# Fitting a minibinder to the small subunit of propanediol dehydratase

A surface that mixes greasy side chains with charged and polar ones poses a chemical problem. A binder must cover the nonpolar patches closely enough to displace water, while giving any polar group it buries a new partner. The small subunit of propanediol dehydratase, from the Terrabacteria group, offers such a surface, with leucines and alanines lying among arginines, glutamines and glutamates.

The target sequence, possibly one domain of the protein, is: MTISAHSGRGLEQVTVEAARNGDLTLDDIRISRETLLVQAEAAEATGSAQLGTNLRRAAELTALSTDDMLAAYEALRPGRSTFEELEELAQRLVAQEAHACAELVREAAAAYRRRGLLR

The starting binder, 94 residues with four helices, is: SEEEEEIQKEVLEEFKEGQEELEEDEDKVEGEIGNMFFAVRFNIPVFILKHLSREEAKELIEVMAEKDPEAAKMFSEVLSKKFSFLDEIIEFLQ

Structure prediction before any mutation:
Amino acid sequence: MTISAHSGRGLEQVTVEAARNGDLTLDDIRISRETLLVQAEAAEATGSAQLGTNLRRAAELTALSTDDMLAAYEALRPGRSTFEELEELAQRLVAQEAHACAELVREAAAAYRRRGLLR
Amino acid sequence: SEEEEEIQKEVLEEFKEGQEELEEDEDKVEGEIGNMFFAVRFNIPVFILKHLSREEAKELIEVMAEKDPEAAKMFSEVLSKKFSFLDEIIEFLQ
């Protein structure tokens, strides 16, 4: 089972010495897509199906830049977006092949509308 | 390694606890969004804090925070979540 950072670095190689040597970057402390998929499979195998679904969504997000990821998170906070803005976010996620995330965004838009949490 | 696999199981257990808390709340969508972003952003920081000794974790955080303000922010955010396994590290860092 391969456990790695987004950079490809194995997690046991994220050490104090590597940090001192200037060898670590932010990509060494971001998780890889592959590791999230391994975690999702482990969650499913131990009866946590919804966690597995959510970890597969997270795996899709690893392809986003840090800026796009943070912007998506901000847009998804209650009261921060109109229904149309959330639909636009879902469409951008579809364009990046992040289909499971797009479905969650659309679910959020519907739930926020019912609860009065749209901008 | 066996240690790495055990730590990964512990990280997964934190995620399971977060998911189980959502099943007790009526508004699961907000919580699933938060947990999704947490799993992307803080997966490795949590692994590091569980894997390293308190002394090693302190040093790694200090070195990376000095070099990169975003790293400092990420570790500060993880520590602010008040996970029970962090109590000893938080106390040590004070």
């Amino acid at each position: 089972m391969t456990i790695s950072a987004h950079s490809g670095r194995g997690l046991e190689q994220v050490t104090v010495e590597a940090a001192r040597n200037g060898d670590l970057t932010l990509d060494d402390i971001r998780i890889s897509r592959e590791t999230l998929l391994v975690q999702a499979e482990a969650a499913e195998a131990t009866g946590s199906a919804q966690l597995g679904t959510n970890l597969r969504r997270a795996a899709e997000l690893t392809a986003l830049s840090t800026d796009d990821m943070l912007a998506a998170y901000e847009a998804l906070r209650p009261g921060r977006s109109t229904f149309e803005e959330l639909e636009e976010l879902a469409q951008r996620l579809v364009a990046q092949e992040a289909h499971a995330c797009a479905e969650l965004v659309r679910e959020a838009a519907a739930a926020y509308r019912r609860r009065g949490l749209l901008r | 390694s066996e240690e790495e696999e055990e730590i990964q199981k512990e990280v997964l257990e934190e995620f399971k606890e977060g998911q189980e808390e959502l099943e007790e709340d009526e508004d699961k969508v907000e919580g699933e969004i938060g947990n999704m972003f947490f799993a992307v952003r803080f997966n490795i920081p949590v692994f590091i804090l569980k894997h390293l000794s308190r002394e090693e974790a302190k040093e790694l955080i200090e070195v990376m925070a000095e070099k990169d303000p975003e790293a400092a922010k990420m570790f500060s955010e993880v520590l602010s979540k008040k996970f029970s396994f962090l109590d000893e590290i938080i106390e040590f860092l004070q």

All structures and binding effects here are model predictions, and none is an experimental finding. Each design changes the incumbent, the best binder so far, and replaces it only after a predicted gain. Changes are always in the binder, and target residues are identified as such.

## Helix 1 and the start of helix 2

What does Q8→A do in helix 1? Predicted binding is essentially unchanged. Both glutamine and alanine rest against target I3, which suggests that this contact needs little more than the base of the side chain. The incumbent keeps Q8.

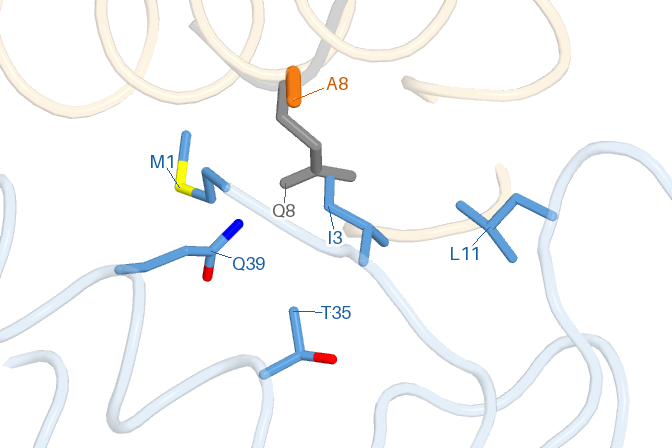
Q8→A near target I3 and Q39, with the old side chain gray, the new one orange and target residues blue. Here and below, any dashes link polar atoms that lie close in one sampled model; a bond that most other predictions lack is treated as absent in the text.

How does E30→D, early in helix 2, compare? It too is predicted to be about neutral. The shorter aspartate gives up contact with target P78 but keeps the salt bridge to target R115, so the charge may matter more than the reach. E30 stays.

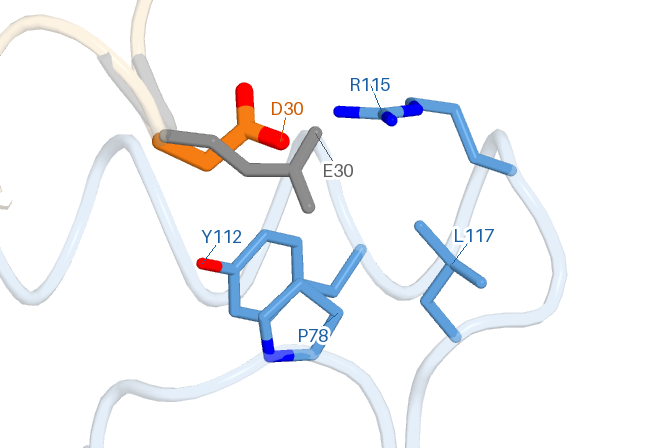
E30→D beside target P78 and R115.

What follows from V11→L in helix 1? The change is predicted to boost binding. Valine and leucine both merely graze target Q39, so the contacts do not explain the result. Leucine generally suits a helix better than β-branched valine and may steady this one. This design becomes the incumbent.

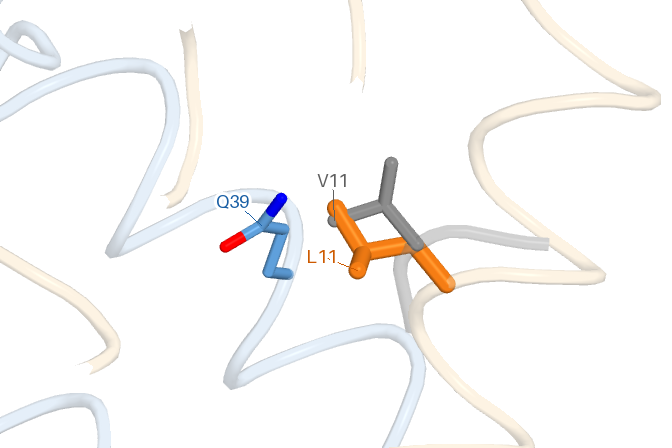
V11→L near target Q39.

How do F15→L and Q19→M fare together in helix 1? The pair brings a predicted loss. F15 spans target L51 and L55, whereas leucine reaches only L51. Methionine retains the contacts of Q19 with target Q50 and L51 and adds N54, but binder K16 loses its hydrogen bond to target T46. Thinner coverage of the leucine patch is a plausible cause, although neither change is tested alone.

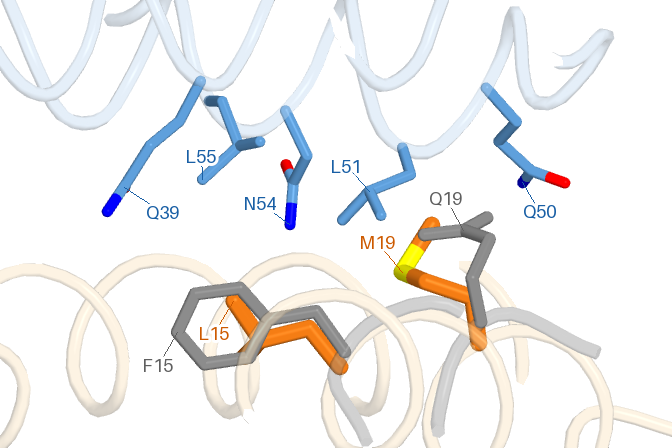
F15→L and Q19→M with target Q50, L51, N54 and L55.

And L12→I with E23→D, in the same helix? Predicted binding holds about level. Isoleucine trades the contacts of L12 with target A42 and A43 for one with Q39, while aspartate drops a glancing touch on target Q50. These particular contacts appear negotiable. Neither change is carried forward.

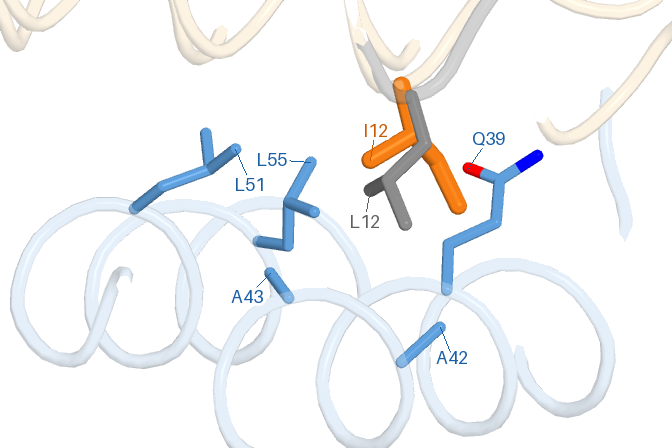
L12→I near target Q39, A42 and A43.

## Along helices 1 and 2

What happens with F47→N, late in helix 2? The result is a large predicted loss. Asparagine still meets target I3 and L11, just as phenylalanine does, but offers them a small polar amide in place of a broad nonpolar ring. It probably buries less greasy surface and is costlier to strip of water. Having the same neighbors does not make two side chains equivalent.

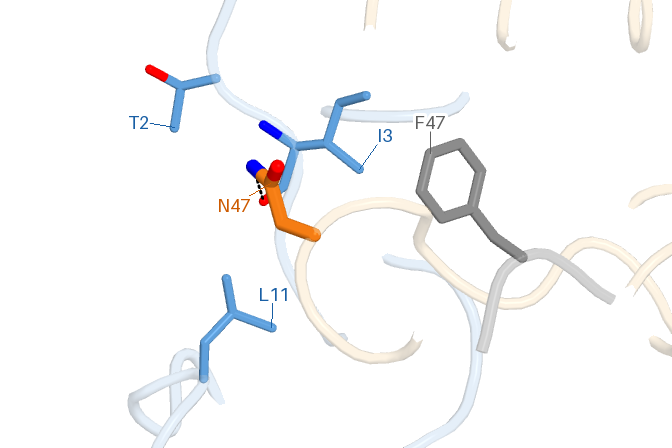
F47→N beside target I3 and L11, with the old binder laid onto the new pose.

What about K16→T combined with Q19→M in helix 1? Together they are predicted to diminish binding sharply. K16 lays its long chain along target S48 and L51 and hydrogen-bonds to target T46, while threonine only brushes L51. Methionine keeps target L51 but loses Q50. Losing the lysine's reach may well matter, but Q19→M appears in both unfavorable helix 1 pairs and could share the blame.

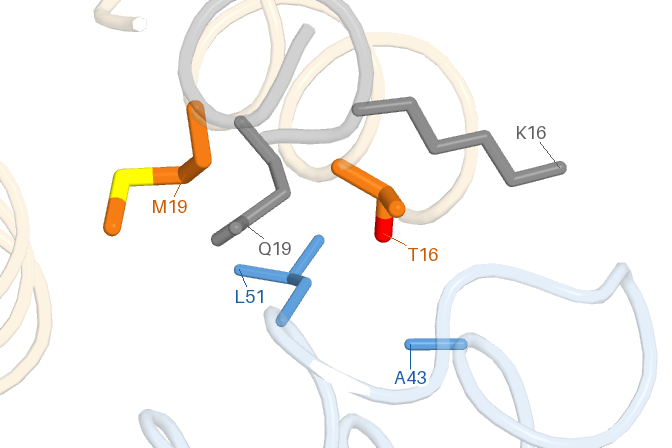
K16→T and Q19→M near target A43 and L51, with the old binder laid onto the new pose.

## Helix 2 and the target's polar and nonpolar patches

How does the binder respond to E4→Q in helix 1 plus E32→L in helix 2? A large loss is predicted. Glutamine removes a like-charge encounter with target E12 and hydrogen-bonds to the backbone of target I3, which looks helpful in isolation. However, E32 had a salt bridge to target R57 and a backbone hydrogen bond with target N54. Leucine has neither, lying against target L104 and E107 instead, and the whole binder shifts. The pair cannot tell us which change is responsible.

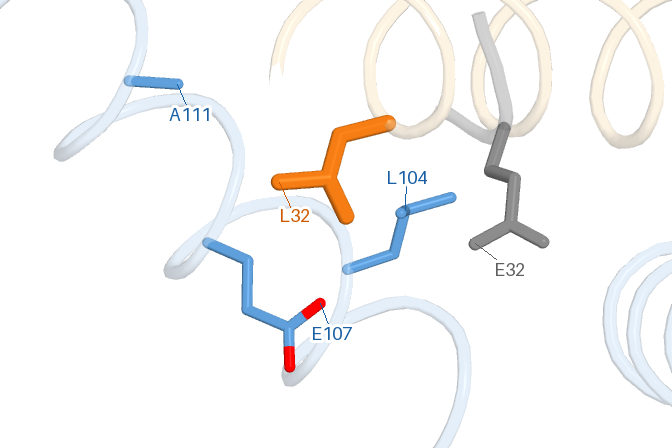
E32→L near target L104, E107 and A111, with the old binder laid onto the new pose.

What does E32→F do on its own? It is predicted to diminish binding greatly. The ring leans on target N54 and the backbone hydrogen bond survives, but the salt bridge to target R57 is gone, as is binder K16's bond to target T46. Both nonpolar replacements at position 32 forfeit the arginine, suggesting that the negative charge is valuable here.

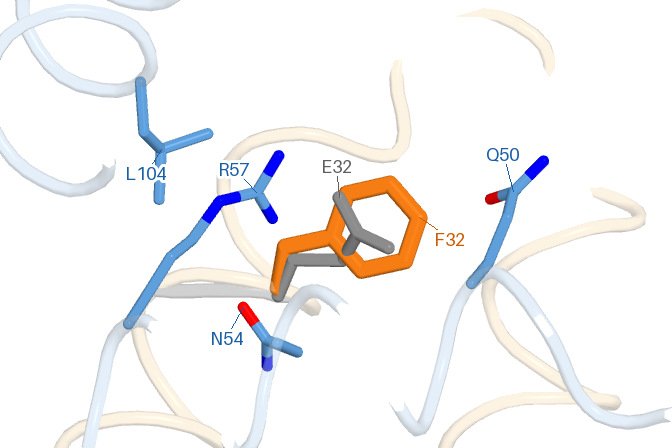
E32→F among target Q50, N54, R57 and L104.

Next, how do M36→Y and V40→A perform in mid-helix 2? They give a large predicted loss. Flexible M36 nestles among target R57, A58, L61 and L104, whereas tyrosine finds no lasting contact. V40 sits against target A58, L61 and M69, while alanine only skims I31, A58 and M69. A rigid ring that fits poorly and a side chain too small for its space could each contribute.

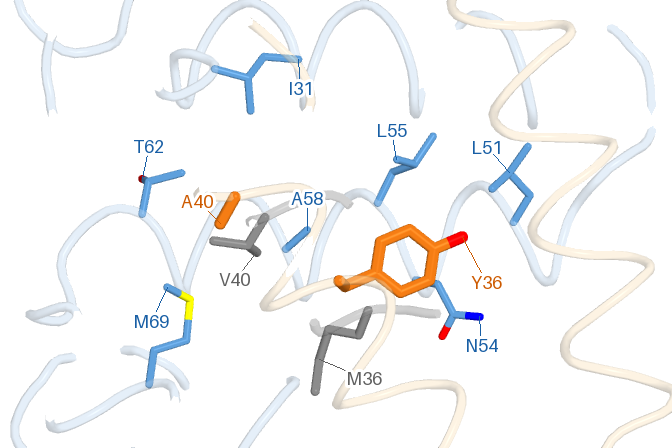
M36→Y and V40→A near target I31, A58 and M69.

What is the effect of G34→D with F37→Y, also in helix 2? This combination yields a predicted gain. G34 has no regular target partner, but aspartate touches target Y73 and hydrogen-bonds to it. The ring at position 37 keeps target M69 and Y73, leaves L61, A72 and L76, and picks up L70. Binder I33 now meets target Y73 too. Closer engagement of that tyrosine may explain the result, and replacing flexible glycine may firm up the helix, but neither change can take sole credit. Both enter the new incumbent.

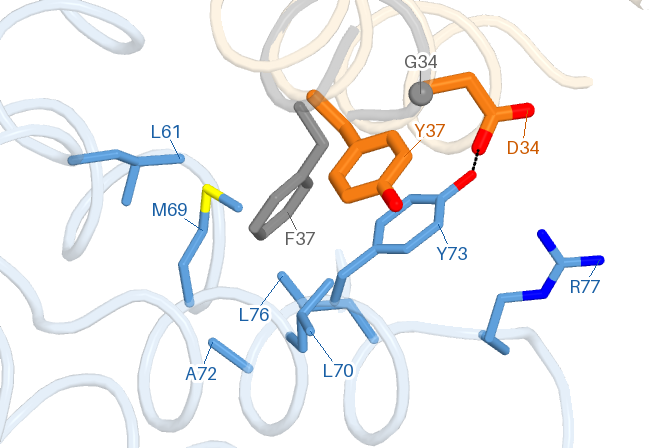
G34→D and F37→Y around target M69, L70 and Y73.

## Helices 3 and 4 and the length of helix 2

Where does E70→P in helix 4 leave the design? Predicted binding falls steeply. Glutamate contacts target L26 and T66, and proline keeps only L26. Binder I48 also loses target I29, and binder L60 loses target T15. Proline restricts the backbone and lacks an amide hydrogen, so it may disturb how the neighboring helices sit.

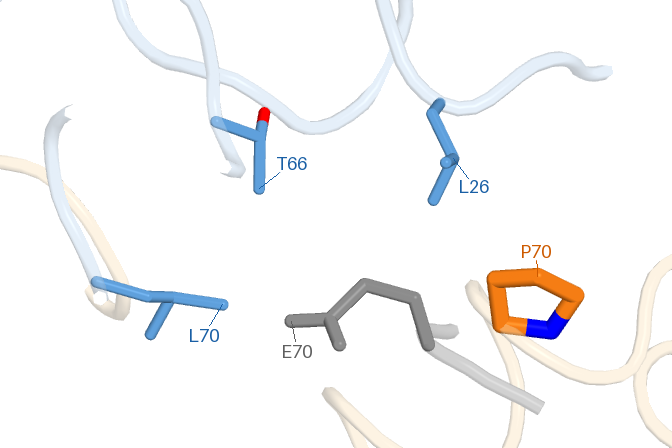
E70→P near target L26, T66 and L70.

How about A39→I in helix 2 with V63→I in helix 3? These changes are predicted to diminish binding. Isoleucine at 39 turns faint contacts with target L55 and A58 into firm ones, and isoleucine at 63 adds target R20 to A19. Yet binder F15 loses target L55, and binder K16 loses target S48. The added bulk may crowd helix 1 away from its partners, though the two effects cannot be separated.

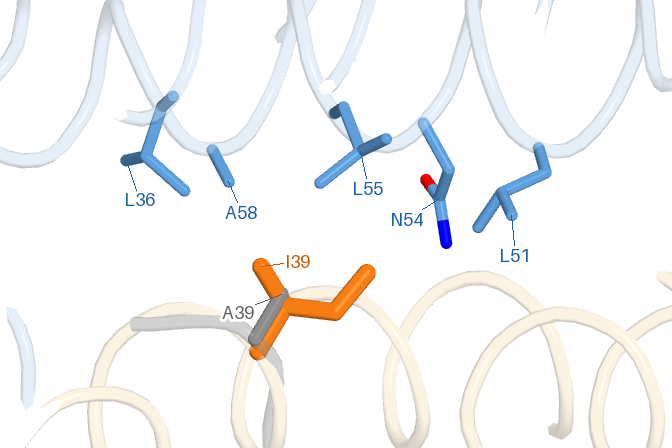
A39→I among target L36, L51, L55 and A58.

What comes of E77→I in helix 4? The model predicts a large loss. Neither side chain has a persistent target contact, so no direct interaction accounts for it. Binder E70 does come away from target L26 and T66, hinting that swapping a helix-friendly glutamate for a greasy, β-branched residue alters the placement of helix 4.

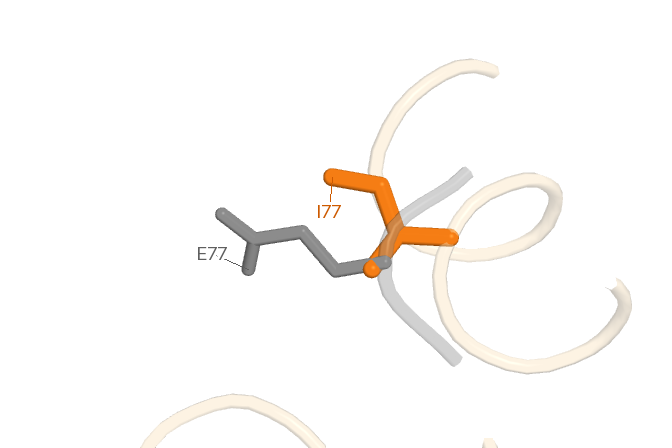
E77→I, with no target residue close enough to be drawn.

What if F47→N in helix 2 is paired with V63→I in helix 3? The outcome is a predicted loss. Asparagine again takes the ring's place against target I3 and L11, and isoleucine again reaches target R20. Nearby, binder I44 loses target A5 and R30. The drop is smaller than for F47→N alone, but the incumbent has changed since then, so this does not show that V63→I compensates.

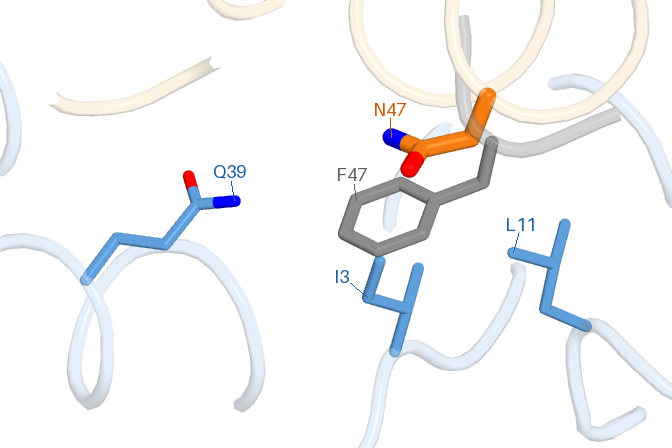
F47→N near target I3, L11 and Q39.

How do P45→R and I48→E play out late in helix 2? They are predicted to diminish binding severely. P45 only just reaches target I29, and arginine finds no stable partner. I48 covers target V14 and I29, whereas glutamate leaves them for target L11, and the binder settles in a different position. A charge probably suits this nonpolar patch badly, although removing proline may also reshape the helix.

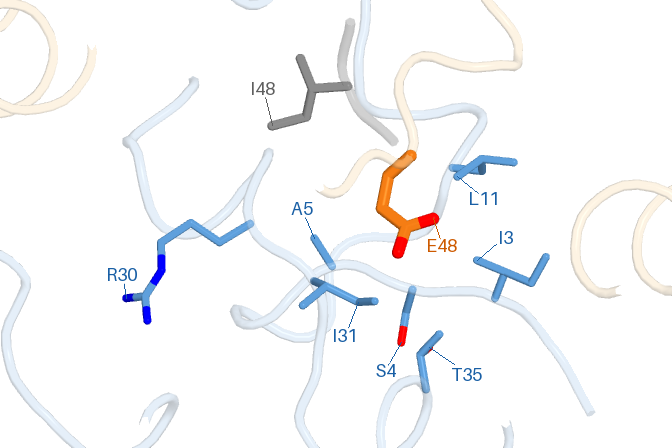
I48→E near target A5, L11 and I31, with the old binder laid onto the new pose.

What does V29→I do at the start of helix 2? It produces a large predicted loss. Valine rests on target A108, and isoleucine extends to target L104 and E107 as well, while binder L60 loses target T15. The contacts offer no clear explanation, though the extra carbon may overfill a snug space.

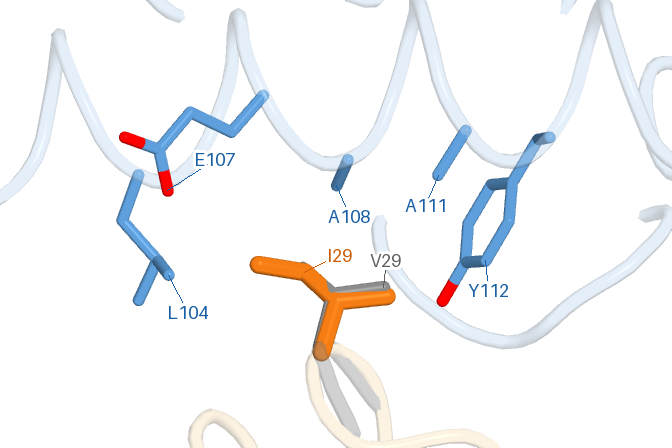
V29→I beside target L104, E107 and A108.

## The whole interface

The best design overall carries V11→L, G34→D and F37→Y. It shows a large predicted gain over the starting binder, and its interface is modelled with confidence.

Its sequence is: SEEEEEIQKELLEEFKEGQEELEEDEDKVEGEIDNMYFAVRFNIPVFILKHLSREEAKELIEVMAEKDPEAAKMFSEVLSKKFSFLDEIIEFLQ

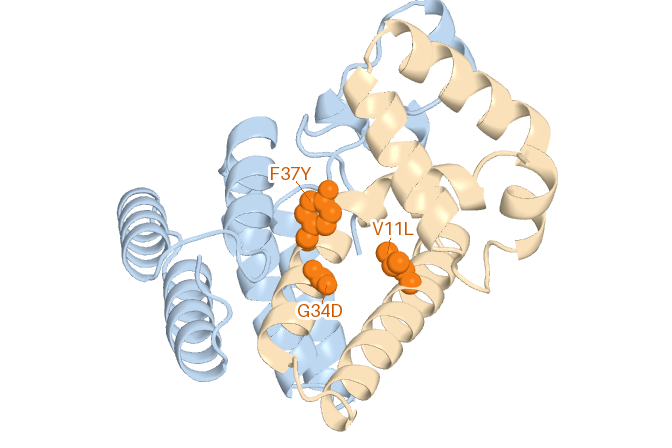
The final complex, with the target pale blue, the binder pale orange and side chains that differ from the start as orange spheres.

The predictions favor a binder whose helix 2 carries a well-fitted nonpolar stripe: compact V29 on target A108, flexible M36 and medium-sized V40 around target A58 and L61, aromatic F47 on target I3 and L11, and aliphatic I48 on target V14 and I29. They also favor the pairing of D34 and Y37 at target Y73, and an acid at position 32 facing target R57. At position 30, either acid serves.

In helix 1, the predictions favor leucine at 11 and retaining aromatic F15 over target L51 and L55, long K16 toward target T46, and Q19 beside target Q50, although those three are probed only in pairs. Positions 8 and 12 tolerate the replacements tried. In helix 4, they favor keeping glutamate at 70 and 77.

The changes to avoid, by these predictions, are polar or charged groups on the nonpolar stripe, greasy replacements for E32, proline at 70, and extra bulk at 29 or at 39 and 63 together, where touching more of the target accompanies weaker predicted binding.